The target is an SCP2 domain-containing protein from Pseudomonadota.

Target sequence: MHAGLKQLVALSGFGLAMLAGQVHAAPVMMSAEWAAQACEAWNKDATLTTGLAGKWIKNDHGHGFKVIQMYRTDCEGSPYVEMRIADKGGKAMCIYGGKLETAKLDSSVDYLMHATTERWKEMGAGEYGPMKAMMFGRLEFSGPKLEAMGVMGPFGSFLMLVGKVPSDTASCPK

Starting binder sequence: MDELSKEIERLFRELKEKIRENPDNPFARKVKARVKKMSSGFGYFLLDYADEDSKEDAKDALEELLERLD

Backbone model:
């Protein structure tokens, strides 16, 4: 009977082709492809683009952008990914998402964020916000702590954005 | 300062006291390290930057930490 529904669709080649076409492999969470999609999602999120405008995005030590690198702590040996955020037209816009490009971060303006896959999934689902994540050690990061504390609303939106980008969480990035 | 912020400040003071009372507890030592990283920013969080959802997240976290230290 389950094959019967496929036969109704397969008369046009529809069932298998449609399932194959609809079963498009999601990018591995925090792979370069995932980071490119996260960058696109960032630019559609008004809380991020307007909430990080002004003081946060301007504090870049003249680099022209701020760097966010991320990894999953339980994926040992996997490369980090990178996003770059710049002041574009008075908004904090993502201008790059992909493989690691910055060898040395400026820890006074840039962020390196990490958590286990399970904790990334919890934060991405909105199960708790950045205050609880930090207090329980579920999210760790290096970077300007006072700056991050000043933008907790947008910070929470960024954690939820991780969950909005479709991803394969069973594999580790390569 | 609104009532939620006052409650968060009270919970934070209580947490610091419980940590001091439990110096050999492994969970208390981990919490102490995390709280120390955050202390300098907490005033900014309460007074200038936190929306209601962020304050509720902080209250929730503090209440759970206190329960685990009882």

All structures here are modeled, and the effects on binding are estimates that no experiment has tested.

Round 1. Would Arg34Tyr+Tyr49Val hurt how the starting binder sticks to the target?

Result: Yes, it is predicted to hurt badly. In the binder's second helix, Arg34 rests against target Phe136 and Gly137, while Tyr49 makes no steady contact. The mutant cannot be placed reliably on the target. Losing the arginine's contacts is a plausible cause, but neither mutation is tested alone. The starting design remains the incumbent, the best so far.

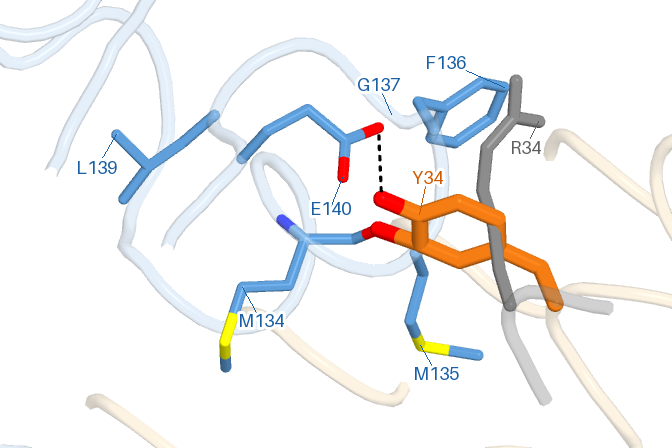
Arg34Tyr, with the old side chain gray, the new one orange and target residues, including Phe136 and Gly137, blue. In every panel, a dashed line is a polar contact in that particular model; the text goes by what most predictions agree on, which may be fewer bonds.

Round 2. How does predicted affinity change with Ser54Met+Asp57Trp?

Result: It falls sharply. In the binder's third helix, Asp57 hydrogen-bonds to the backbone of target Gly129, Met131 and Lys132, and Ser54 grazes the target nearby. The mutant finds no convincing binding position. Tryptophan cannot accept hydrogen bonds as a carboxylate does, which may explain the loss. The incumbent stays.

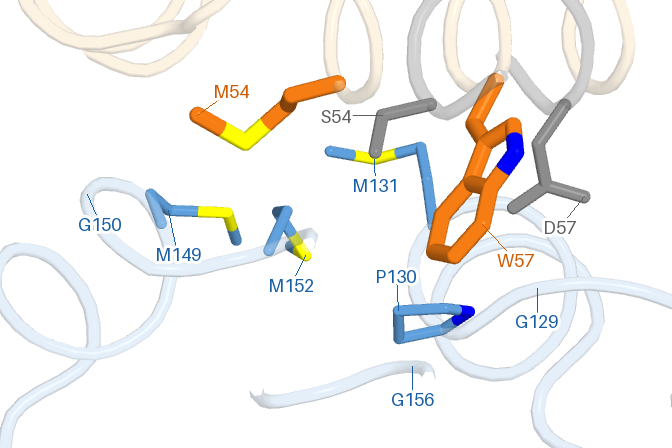
Ser54Met+Asp57Trp, with target Gly129, Pro130, Met131 and Met152.

Round 3. Is predicted binding lower or higher after Ser54Tyr+Ala61Trp?

Result: Much lower. Both small third-helix residues sit close to the target, with Ala61 against target Lys132. There may be too little room for aromatic rings, though the mutant's placement is too uncertain to show a clash. Neither mutation is kept.

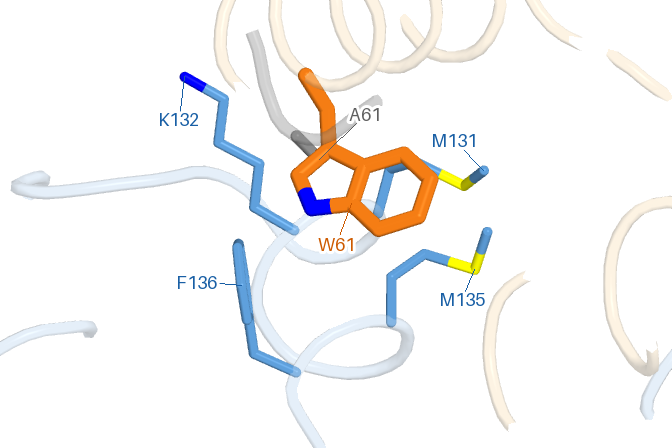
Ala61Trp, with target Met131, Lys132, Met135 and Phe136.

Round 4. Would Ala61Lys on its own weaken binding?

Result: Yes, a large loss is predicted. Where the binder's alanine meets target Lys132, the mutation brings a long, positively charged side chain. No dependable complex emerges, so crowding and charge repulsion are only inferences. The incumbent keeps its alanine.

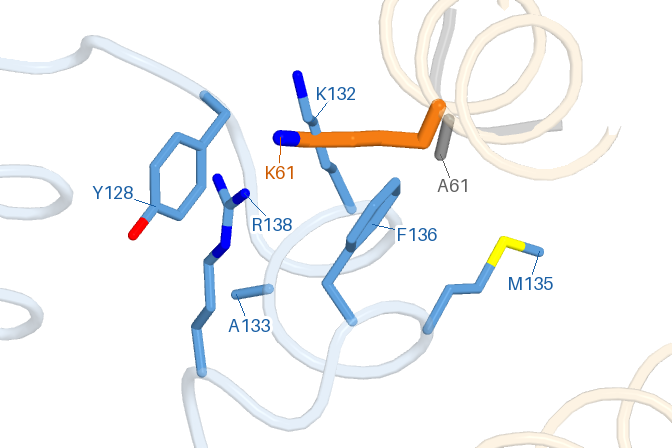
Ala61Lys laid onto the incumbent's pose, with target Lys132, Met135, Phe136 and Arg138.

Round 5. What happens to predicted affinity with Met38Ala+Leu62Tyr?

Result: It drops steeply. From the binder's second helix, Met38 nestles among target Met131, Met134, Met135 and Met149; from the third, Leu62 meets target Met135. Alanine could leave a hollow in this hydrophobic cluster and tyrosine could crowd it, but the mutant has no trustworthy placement to confirm either. Both are discarded.

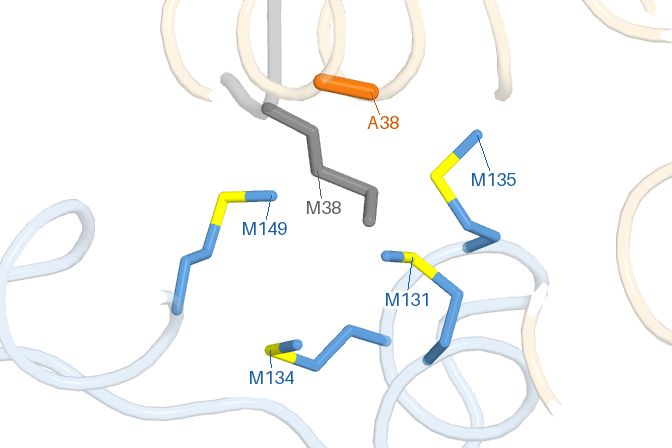
Met38Ala, with target Met131, Met134, Met135 and Met149.

Round 6. Is binding expected to be lower or higher after Glu52Ile?

Result: Far lower, by prediction. Glu52, in the binder's third helix, has no steady target contact, yet with isoleucine the binder loses its well-defined position. The contacts do not explain this. The incumbent stands.

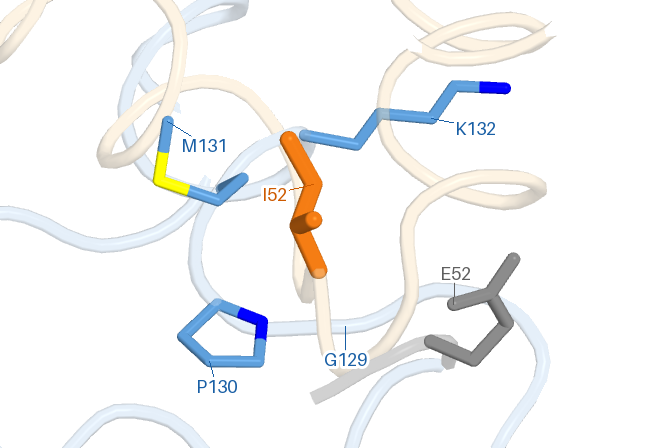
Glu52Ile laid onto the incumbent's pose, with target Gly129, Pro130, Met131 and Lys132.

Round 7. Would Lys37Ala+Phe42Met hurt the binder's hold on the target?

Result: No, it is predicted to help greatly. In the binder's second helix, position 37 has no steady target contact before or after. Phe42 presses on target Met131, whereas Met42 lightly brushes target Met131, Met135 and Met149. A flexible hydrophobic chain may fit this methionine-rich surface better than a rigid ring, and alanine may favor the helix; their shares cannot be separated. The double mutant becomes the incumbent.

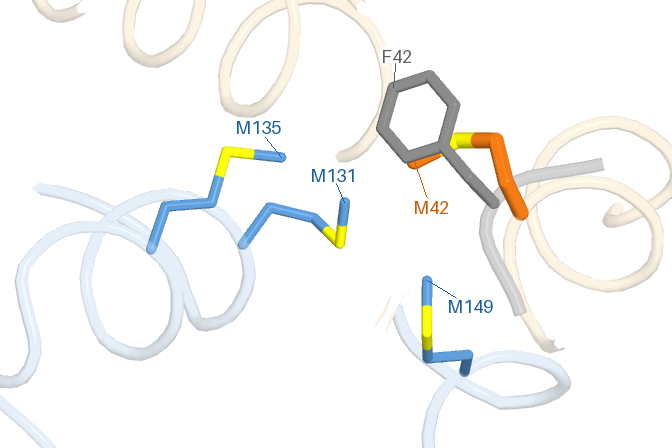
Phe42Met, with target Met131, Met135 and Met149.

Round 8. How does predicted affinity respond to Tyr44Asp+Ala61Gly?

Result: It falls a long way. Binder Tyr44, in the second helix, lies against target Leu146, a contact aspartate gives up. Binder Gly61 only skims target Lys132 and Phe136. The whole binder shifts: its Met38 trades target Met131 and Met134 for Phe136, and its Phe45 leaves target Met152. Binder Arg34 gains a salt bridge to target Glu140 and binder Met42 settles against target Met135, apparently without compensating. The incumbent is retained.

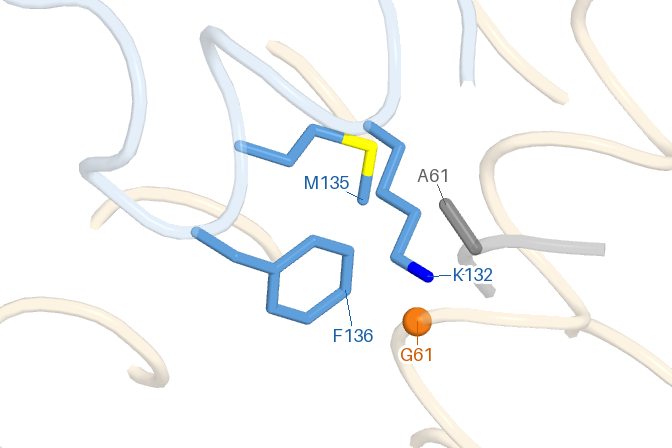
Ala61Gly, with target Lys132, Met135 and Phe136.

Round 9. Is modeled binding weaker or stronger after Gly41Ser?

Result: Much weaker. Gly41, in the binder's second helix, just reaches target Leu146 and Met149, while serine makes fuller contact with Met149. More contact need not help: a polar hydroxyl may be unwelcome in a tight, hydrophobic spot. Glycine stays.

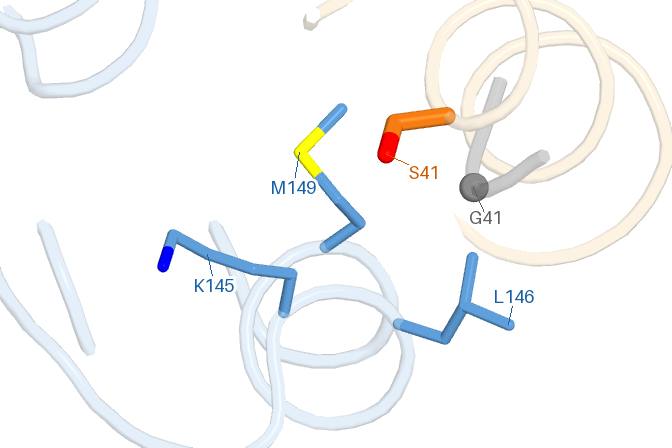
Gly41Ser, with target Lys145, Leu146 and Met149.

Round 10. Would Ser40Pro+Tyr49Gly harm binding?

Result: No, it is expected to help. In the binder's second helix, Pro40 sits against target Leu146, which serine only grazes, and position 49 still has no steady contact. Binder Met42 also closes in on target Met131 and Met149. Better hydrophobic packing may outweigh the usual cost of proline and glycine in a helix. Both mutations join the incumbent, their separate effects unknown.

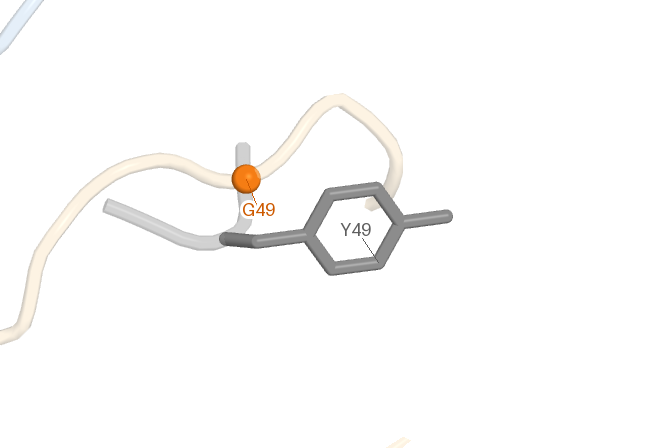
Tyr49Gly, with no target residue near enough to be drawn.

Round 11. What change in predicted affinity follows Phe45Val+Asp51Ser?

Result: A large fall. Phe45, in the binder's second helix, spans target Met131, Met149 and Met152, but valine reaches only Met131. In the binder's adjoining loop, Ser51 loses aspartate's faint contact with target Gly153. The missing ring seems the likelier cause, though it is not isolated. The incumbent is unchanged.

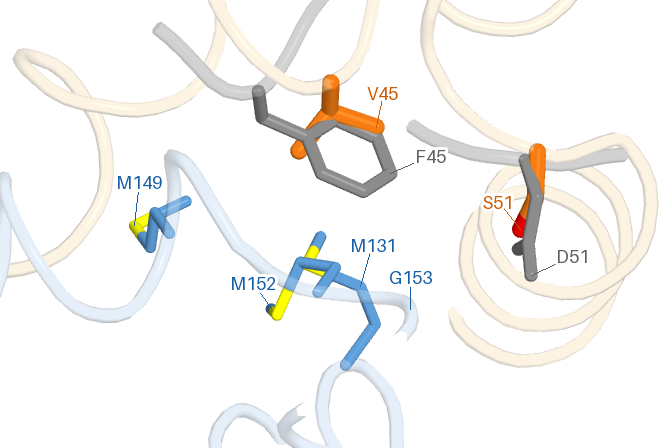
Phe45Val+Asp51Ser, with target Met131, Met149, Met152 and Gly153.

Round 12. Is predicted binding lower or higher after Tyr44Asp+Phe45Tyr?

Result: Neither; it is essentially the same. Binder Asp44 again loses target Leu146, while binder Tyr45 keeps the ring's contacts with target Met131, Met149 and Met152. Unless the effects cancel, Tyr44 looks dispensable. That points toward Ala61Gly as the trouble in round 8, although the incumbent has since changed. The pair is not adopted.

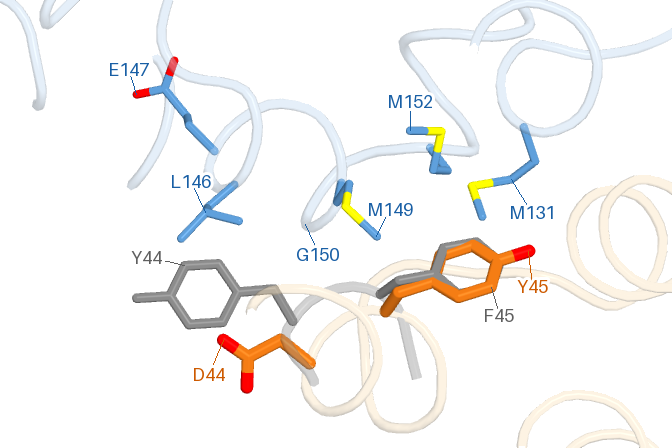
Tyr44Asp+Phe45Tyr, with target Met131, Leu146, Met149 and Met152.

Round 13. Would Asp57Leu+Leu62Val loosen the binder's grip?

Result: Yes, it is predicted to loosen it severely. Binder Leu57 loses aspartate's hydrogen bonds to the target backbone and merely brushes target Gly129. Binder Val62 still contacts target Met135, as leucine does. The lost hydrogen bonds are therefore the more probable cause, consistent with round 2. The incumbent holds.

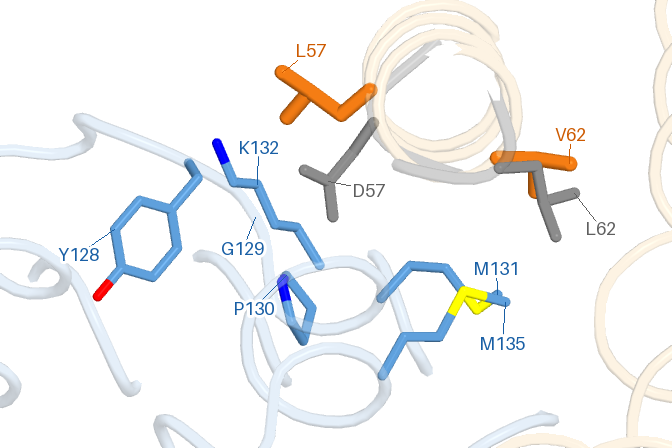
Asp57Leu+Leu62Val, with target Gly129, Met131, Lys132 and Met135.

Round 14. How does Ala50Gly alter predicted affinity?

Result: Predicted affinity rises. Ala50, in the loop between the binder's second and third helices, has no steady target contact, while glycine comes into light contact with target Met149 and Met152. Its smaller size and freer backbone may let the loop settle closer. The mutation is carried into the incumbent.

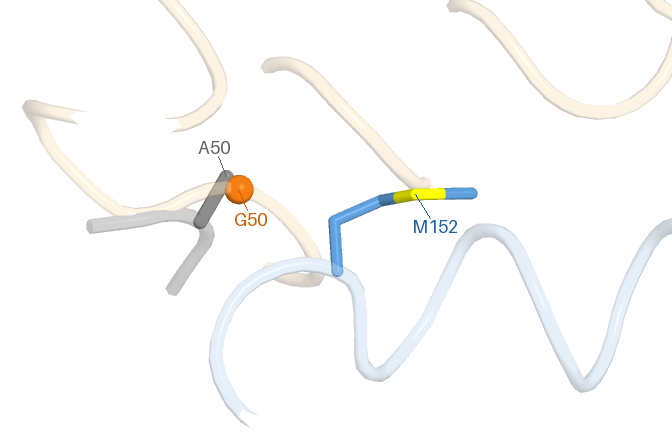
Ala50Gly, with target Met152.

Round 15. Is computed binding weaker or stronger after Phe45His+Leu62Met?

Result: Weaker. Binder His45 hydrogen-bonds to the backbone of target Leu146 and contacts target Leu146, Met149 and Gly150, but leaves Met131 and Met152. Binder Met62 keeps the contact with target Met135. Elsewhere, binder Tyr44 parts from target Gly150, and target Met152 loses both its contact with binder Ser54 and a backbone hydrogen bond with binder Gly49. The more polar ring may suit the methionines poorly, though two mutations are in play. Neither is kept.

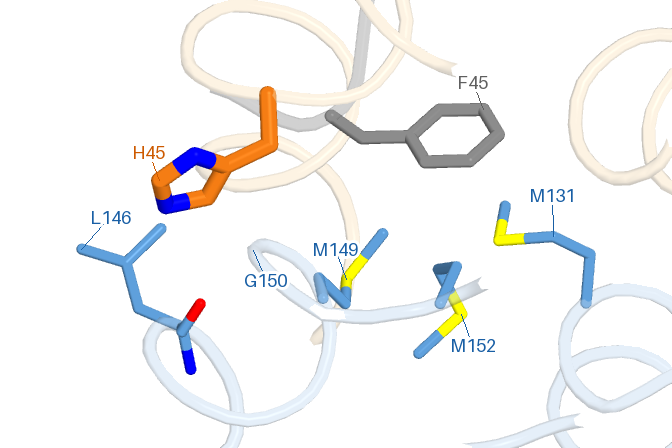
Phe45His, with target Met131, Leu146, Met149, Gly150 and Met152.

The best design overall is the incumbent from round 14, carrying Lys37Ala+Ser40Pro+Phe42Met+Tyr49Gly+Ala50Gly. It is predicted to bind far better than the starting design, with a confidently modeled interface.

Final binder sequence: MDELSKEIERLFRELKEKIRENPDNPFARKVKARVKAMSPGMGYFLLDGGDEDSKEDAKDALEELLERLD

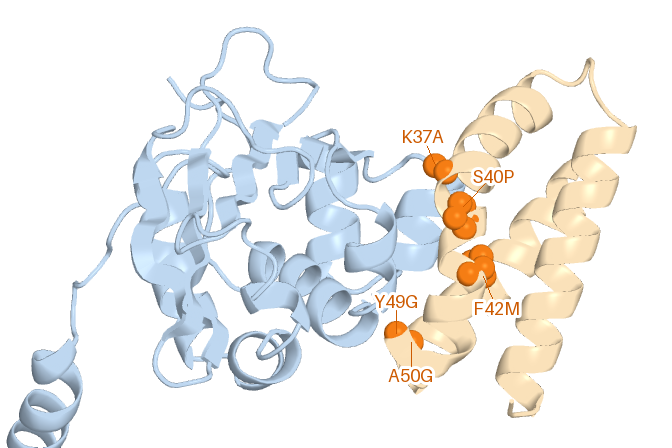
The final complex, with the target pale blue, the binder pale orange and side chains that differ from the start as orange spheres.

Against this target, the predictions favor hydrophobic cover for its Met131, Met134, Met135, Met149 and Met152. The binder supplies this with flexible methionines at 38 and 42, an aromatic ring at 45 (phenylalanine, or apparently tyrosine), and support from Ala58, Leu62 and Leu65. They also favor polar anchors around that patch, chiefly binder Asp57 against the target backbone. In the final model, binder Arg34 hydrogen-bonds to the backbone of target Phe136, and binder Glu64, never mutated, forms a salt bridge with target Lys132.

Where the chains come close, small binder residues are favored: Gly41, Ala61, Gly50 and probably Ser54 and Gly49, whose backbone bonds to that of target Met152. The predictions argue against serine at binder position 41 and lysine at 61. Paired mutations further caution against replacing Asp57 or Arg34, shrinking Met38, putting valine or histidine at 45, or making Ala61 either larger or smaller. Binder Glu52 is also best kept, since a position with no steady target contact can still matter to predicted binding.